# Designing a minibinder for thioredoxin domain-containing protein 17

The target is thioredoxin domain-containing protein 17 from Endopterygota, the insects that undergo complete metamorphosis. The sequence used here may represent a single domain.

Target sequence: MVIQHNVKGYEAFTKLVEELESNADGQPIHVLFSGGKDETGASWCPYCVKAEPVVHDALPKAPEKSHFIHVDVGERAYWKDLNCPFRKDPNTHLIFLPTLLRWKSPQRLDGERVSNKDLVEMIFEDED

The binding site includes a target strand running from Q107 to D110, the helical residues E112, R113, D118, L119 and E121 to I123, and the acidic tail beyond them. It extends to a loop spanning H93 to F96 and to the nearby W79, K80 and R87. The binder is an 87-residue miniprotein.

Starting binder: GNLNKSIYKVEEDEDYTIYRVSEEVANREFMRLLKKRGIWFRLPQFRGQVYIIVGDDSELFEKVAKQYFGKEVKENLYKIYEEMLKQ

Co-folded model of the target and the binder:
């Protein structure tokens, strides 16, 4: 059973992931970075809206007791600024939204590919 | 070449290499093989084309791709990374 978290913004994300790294006993951490939603729940990121149900339906493929973090990166203008911390931080170094990755792992899925069920499941699964 | 399996090196830099690939290349089993080998990758789709971006693993990536698909990686170099950043 995967443990799910939701955070908004760069500071909340970094605080959470650092806490999980210290307490997770080596359990994987997977992260979905998505564009933000307004007060009505409407997202500015259509590929994120498409990807979210695909990623959530794939969560049973994640290792037992692993963590999944859904990150709201904020507003479109914040994201489009190339100085955005999510883009600048070498550990996140985002180029596209949505992005699905295993934290501190070298592989990720970007944009429309995050809506590909087979690829999303592949990201969640352990290596042999 | 292969009707539905193509891999072109399209941009090469000190820190990354970008390949334009057909969707049939970016399938679950091949991407899982890259993951198993520890190859850094990003897998974007940009202007209707699928790309695999690797870090400093391009030599290993091309070897794995040749073994898996039985084909050489071809070259058609142009600049696209900066355009991707502007999304």
């Amino acid at each position: 059973m995967v443990i799910q978290h939701n955070v908004k913004g760069y500071e909340a994300f970094t605080k959470l992931v650092e806490e999980l790294e210290s307490n997770a006993d080596g359990q994987p951490i997977h992260v979905l970075f998505s564009g933000g939603k307004d007060e009505t729940g409407a997202s500015w990121c259509p590929y994120c809206v498409k990807a979210e149900p695909v990623v959530h339906d794939a969560l049973p493929k994640a290792p037992e007791k692993s963590h999944f973090i859904h990150v709201d990166v904020g507003e479109r203008a914040y994201w489009k600024d190339l100085n955005c911390p999510f883009r600048k931080d070498p550990n996140t170094h985002l180029i596209f939204l949505p992005t699905l990755l295993r934290w501190k792992s070298p592989q990720r899925l970007d944009g429309e590919r995050v809506s590909n069920k087979d690829l999303v499941e592949m990201i969640f699964e352990d290596e042999d | 070449g292969n009707l539905n399996k193509s891999i072109y090196k399209v941009e090469e830099d000190e820190d990354y290499t970008i390949y334009r690939v057909s969707e049939e290349v970016a399938n679950r089993e091949f991407m899982r093989l890259l993951k198993k080998r520890g190859i850094w990758f990003r897998l974007p789709q940009f202007r209707g084309q699928v790309y695999i971006i690797v870090g400093d693993d391009s030599e290993l990536f091309e070897k794995v791709a040749k073994q898996y698909f039985g084909k050489e990686v071809k070259e058609n170099l142009y600049k696209i990374y900066e355009e991707m950043l502007k999304q």

All structures and effects described here are predictions from a model, and none has been checked by experiment. Each round makes one replacement in the working design, the best binder up to that point, and is judged against it.

1. What follows from changing P to Y at position 44, where the binder's strand rests a proline on target F96? The design ranks about the same, so the proline stays. Tyrosine reaches target D110 and G111 as well as F96, and binder L43 trades a backbone hydrogen bond to target D110 for one to R108. Hydrogen bonds from binder R42 to the target's H93 side chain and from binder L85 to target R87 disappear, so gains and losses may cancel.

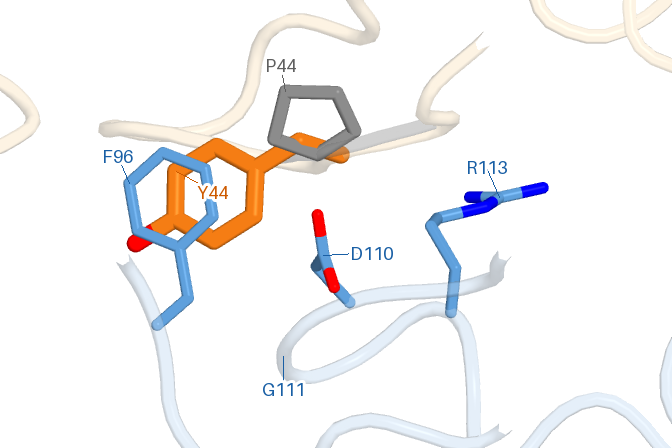
P to Y at position 44 beside target F96, D110, G111 and R113, with the old side chain gray, the new one orange and the target's residues blue. Throughout, dashed lines are the polar contacts of just the one model drawn; some don't hold up in repeat predictions, and the text doesn't count them.

2. How does P to G at position 44 fare, taking away the same ring that lies on target F96? Predicted affinity increases greatly, and this becomes the working design. Glycine only grazes target D110 and R113. Binder L43 makes the same hydrogen bond trade as before, binder Q87 moves a backbone bond from target K80 to W79, and binder K35 loses its salt bridge to target E127. A more flexible strand may settle better against the target, but the contacts alone do not explain so large a gain.

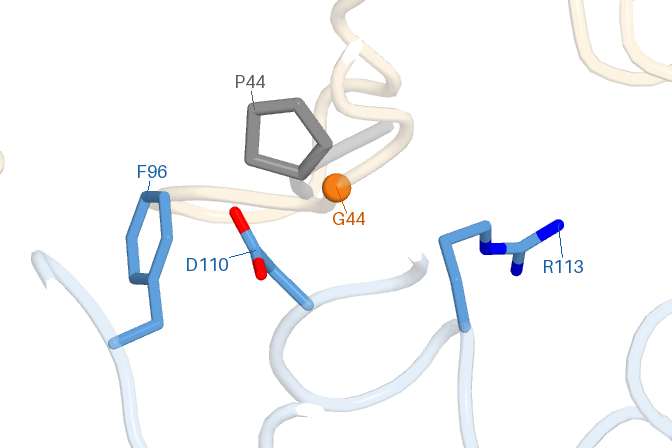
P to G at position 44, with target F96, D110 and R113.

3. Binder Y81, in the third helix, packs against target I95. What does Y to W at position 81 do? The replacement is predicted to be tolerated but brings no gain, and tyrosine is kept. Tryptophan lies against the same I95, so its larger ring apparently finds nothing more to hold.

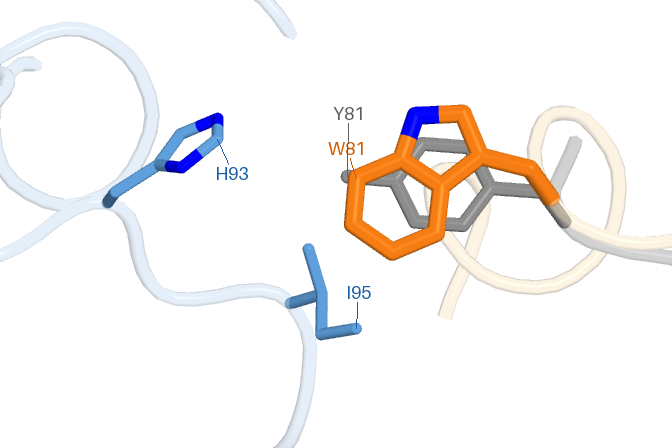
Y to W at position 81, with target H93 and I95.

4. What is the effect of W to A at position 40, in a binder loop where the tryptophan leans on target P106? The design ranks better, and alanine is carried forward. It still touches P106, while binder R28 gains packing on target M122 and binder Q87 recovers its backbone bond to target K80. The large ring seems unnecessary for this contact, and removing it may let other parts of the binder sit more closely.

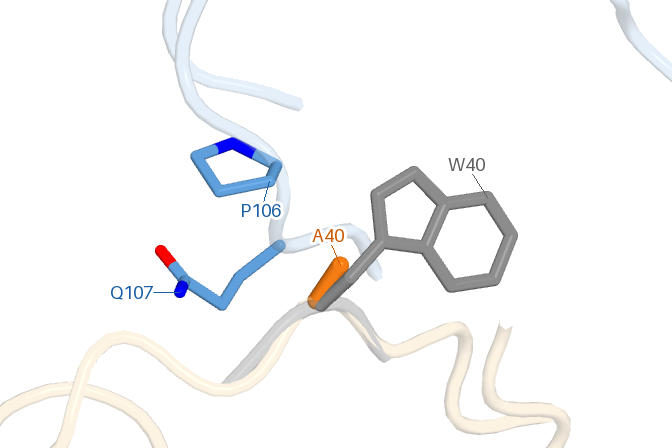
W to A at position 40, with target P106 and Q107.

5. Binder K35, in the first helix, packs on target Q107 and hydrogen bonds to the backbone of target M122 and E125, while lying near the like charge of target R102. What happens with Q in its place, K to Q at position 35? Predicted affinity decreases sharply, and lysine stays. Glutamine keeps the Q107 contact but makes neither backbone bond. Lysine's long reach and charged tip probably suit the carbonyl oxygens at the end of the target helix, outweighing any repulsion from R102.

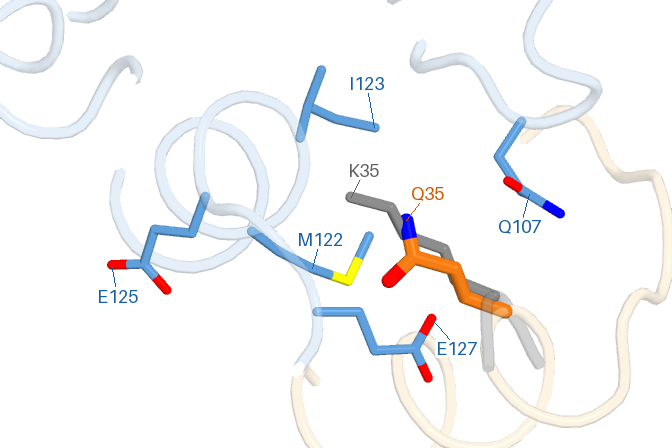
K to Q at position 35, with target Q107, M122, I123, E125 and E127.

6. In the same helix, binder M31 packs against target L119. How does the design respond to M to R at position 31? The replacement is predicted to be severely damaging and is dropped. The model cannot place this variant on the target with confidence, so its contacts are unknown. A likely cause is that a charged group is costly to bury against leucine, where methionine offers a matching nonpolar surface.

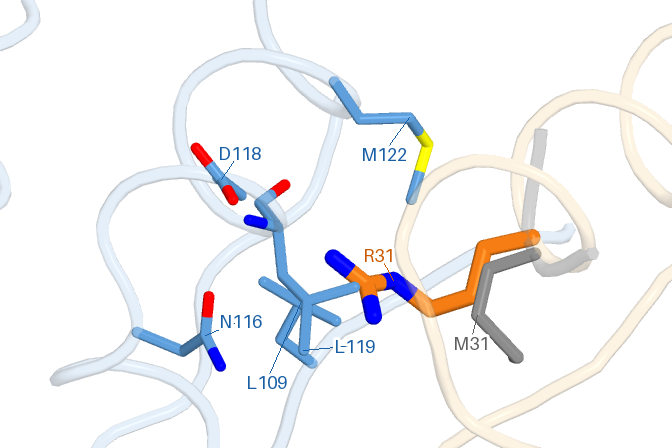
M to R at position 31, overlaid on the working design's pose, with target L109, D118, L119 and M122.

7. Binder R42 hydrogen bonds to the side chain and backbone of target H93 and packs on target I95 and R108, whose positive charge it shares. What comes of R to V at position 42? The ranking is essentially unchanged, and arginine remains. Valine gives up H93 and I95 and packs on target R108 and D110. Its preference for strands, together with relief from charge repulsion, may make up for the lost bonds.

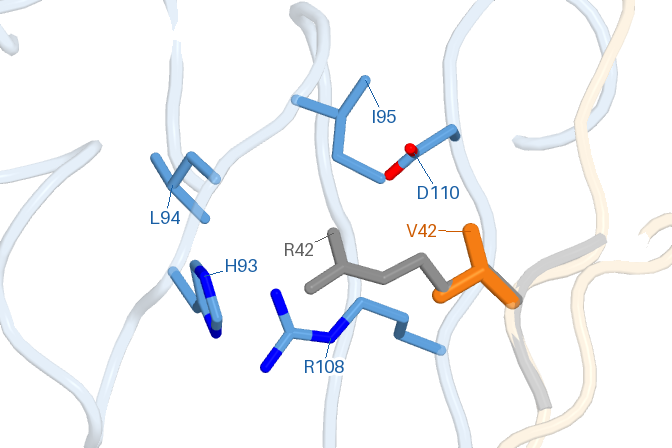
R to V at position 42, with target H93, I95, R108 and D110.

8. What about A to I at position 26, a binder loop residue that only brushes target L119? This variant is predicted to bind much more weakly, so alanine is retained. Isoleucine does pack on L119, but binder L43 loses its own contact with that leucine, and binder V50 comes away from target R113. The added bulk appears to displace neighbors that contribute more than it does.

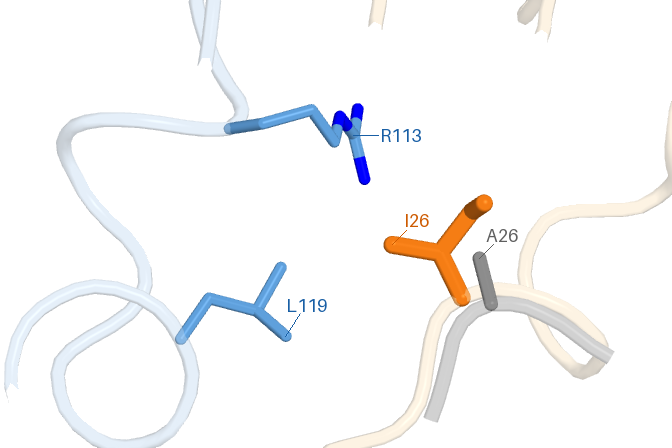
A to I at position 26, with target R113 and L119.

9. What does K to L at position 35 do, given that the lysine packs on target Q107 and bonds to the backbone of target M122 and E125? The design ranks worse, and lysine again stays. Leucine packs on target Q107 and E127, but its side chain cannot donate hydrogen bonds. Both glutamine and leucine lose the backbone bonds and the positive charge, which suggests that packing alone is not enough here.

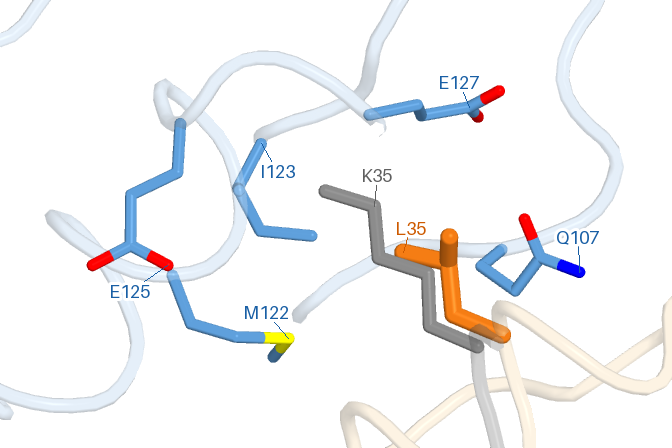
K to L at position 35, with target Q107, M122, I123, E125 and E127.

10. Binder R28, in the first helix, packs on target D118 and M122 and forms salt bridges with target E121 and E125. How does R to D at position 28 turn out? Predicted affinity decreases steeply, and no reliable binding arrangement emerges, so arginine is kept. Aspartate would put a short, negative side chain opposite a cluster of acids, presumably exchanging attraction for repulsion.

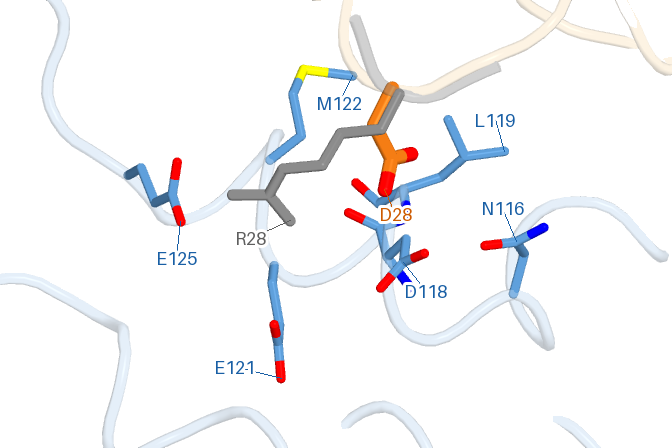
R to D at position 28, overlaid on the working design's pose, with target D118, M122, E121 and E125.

11. On the binder's strand, Q45 packs on target E112 and hydrogen bonds to both E112 and R113. What results from Q to N at position 45? The variant ranks far worse and is set aside. Asparagine keeps the bond to R113 but loses E112 altogether. It has the same amide group on a chain one carbon shorter, so reach is the probable difference.

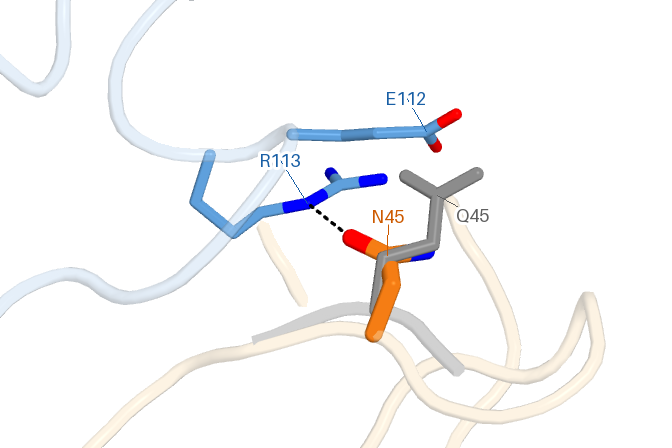
Q to N at position 45, with target E112 and R113.

12. What is the outcome of E to Y at position 23, where a binder loop makes a salt bridge with target R113? The model predicts much weaker binding and leaves the variant's placement uncertain, so glutamate stays. Tyrosine cannot supply the negative charge that pairs with arginine, and its ring may also crowd the loop. Either effect could account for the loss.

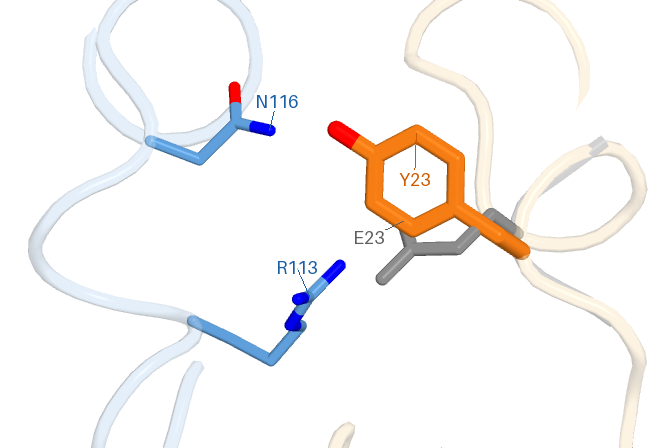
E to Y at position 23, overlaid on the working design's pose, with target R113 and N116.

13. Binder K36, in the first helix, makes only glancing contact with target E127. What follows from K to Y at position 36? The replacement is predicted to be highly damaging and is not kept. Tyrosine finds no lasting partner on the target, binder R28 loses its salt bridge to target E121, and binder K35 loses its bond to the backbone of target E125. The lysine may help position the helix by attracting the acidic tail, despite touching it so little.

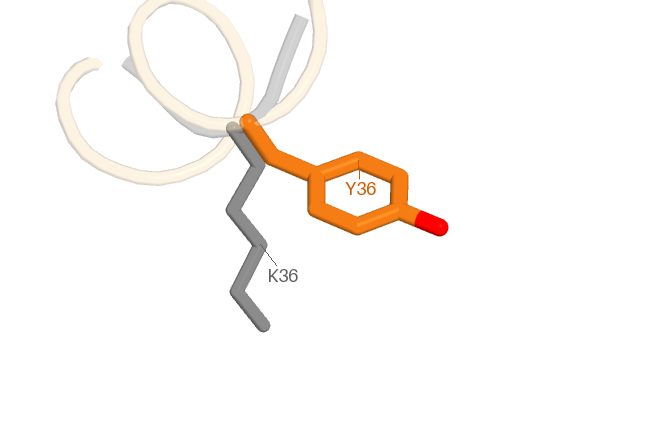
K to Y at position 36, with the earlier binder overlaid on the new pose and no target residue near enough to draw.

14. How does G to Q at position 38 affect the design, in the loop after the first helix where glycine just skims target Q107? Predicted affinity decreases, and glycine is retained. Glutamine skims Q107 in much the same way, so the contacts offer no explanation. The turn may need a backbone shape that glycine adopts more easily than other residues.

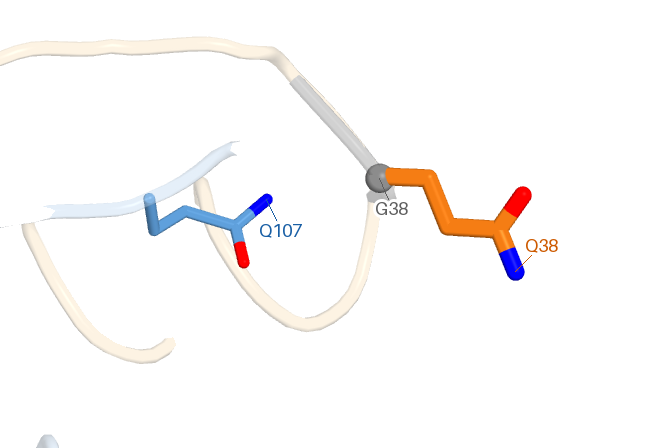
G to Q at position 38, with target Q107.

15. Binder D56 sits in a loop with no persistent contact with the target. What does D to K at position 56 bring? The replacement is predicted to be advantageous and joins the working design. Lysine makes no lasting contact either, and binder Q87 loses its backbone bond to target K80, so direct interactions do not account for the gain. A more positive binder might be drawn to the acidic parts of the site, or the change might act through the binder's own fold.

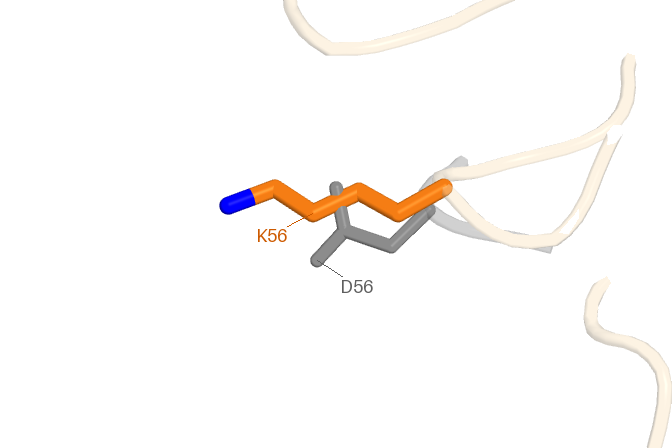
D to K at position 56, with no target residue near enough to draw.

16. What happens on changing G to M at position 44, where the glycine only grazes target D110 and R113? The design ranks about the same, and glycine stays. Methionine packs on target F96 and D110, but binder M84 loses F96 and binder Q87 loses its backbone bond to target R87. Small size is evidently not essential. Since glycine and methionine both do better than proline while tyrosine does not, this position may prefer flexible residues to rings.

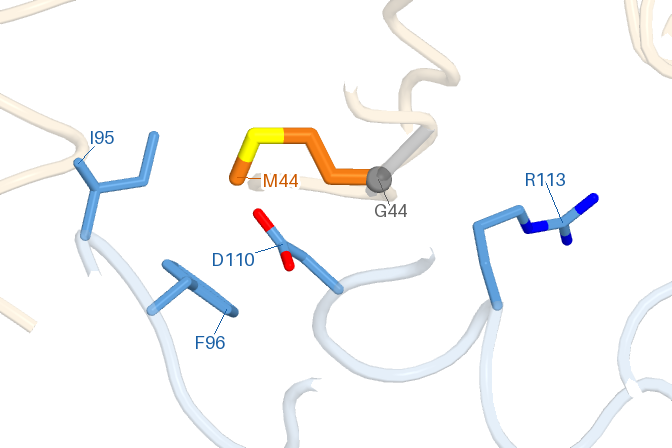
G to M at position 44, with target I95, F96, D110 and R113.

17. What is the effect of Y to R at position 81, where the tyrosine rests on target I95? Predicted affinity holds steady, and the working design is unchanged. Arginine leaves I95 and only brushes target H93. With tryptophan also tolerated, this contact seems to add little, perhaps because binder R42 and L85 also cover I95.

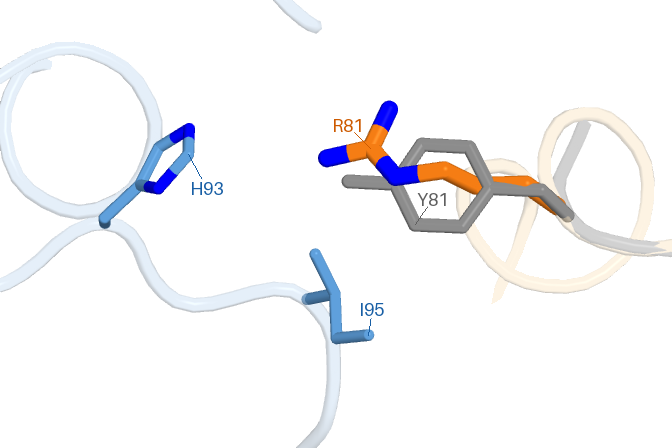
Y to R at position 81, with target H93 and I95.

18. Binder L85, in the third helix, packs on target I95 and hydrogen bonds through its backbone to target R87. How does L to I at position 85 compare? It is predicted to be tolerated without benefit, so leucine remains. Isoleucine preserves both interactions, as might be expected when the side chain is similarly nonpolar and the hydrogen bond comes from the backbone.

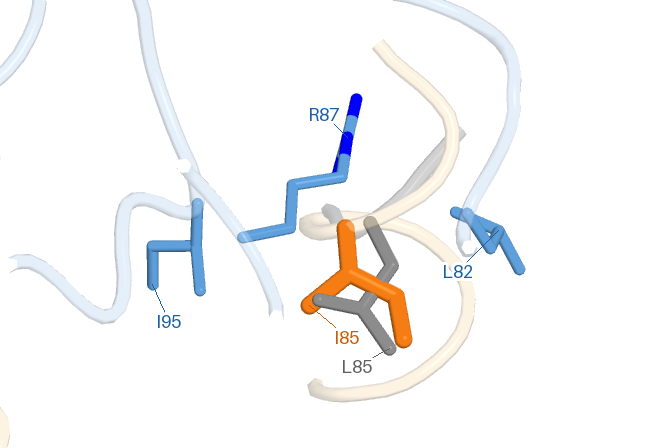
L to I at position 85, with target L82, R87 and I95.

The best design overall comes from round 15 and carries P to G at position 44, W to A at position 40 and D to K at position 56. It ranks far better than the starting binder, and its interface is predicted with confidence.

Final binder: GNLNKSIYKVEEDEDYTIYRVSEEVANREFMRLLKKRGIAFRLGQFRGQVYIIVGKDSELFEKVAKQYFGKEVKENLYKIYEEMLKQ

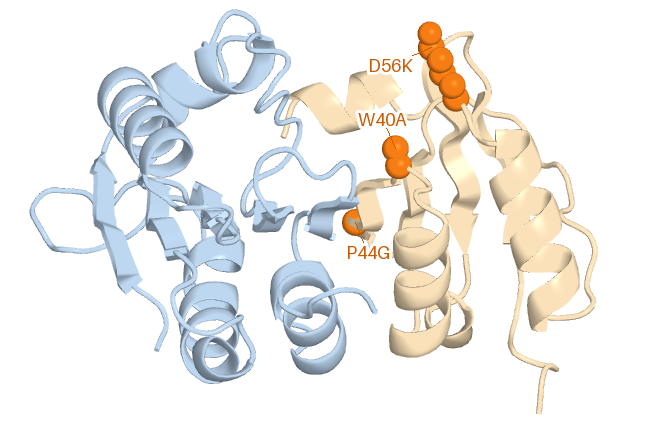
The whole final complex, with the target pale blue, the binder pale orange and the side chains that differ from the start as orange spheres.

Against this target, the predictions favor a binder helix that presents positive side chains to the acidic helix and tail. That means arginine at position 28 for target E121 and E125, lysine at 35 for the backbone around target M122, and lysine nearby at 36. Nonpolar binder M31 and L43 cover target L119, with a small residue at 26 leaving them room. Target R113 is best met by an acid at binder position 23 and by glutamine at 45, which is long enough to reach target E112 too.

The modelled interface also rests on backbone pairing of binder F41 and L43 with target P106, R108 and D110. Around that strand, the predictions favor glycine at 38, alanine over tryptophan at 40, and glycine or methionine at 44. Binder positions 42, 81 and 85, facing the target's I95 loop, accept the alternatives tried, and lysine is preferred to aspartate at 56 for reasons that remain unclear. They argue against an acid at 28, a charge at 31, bulk at 26, a shorter amide at 45 and loss of the charged side chains at 23, 35 or 36.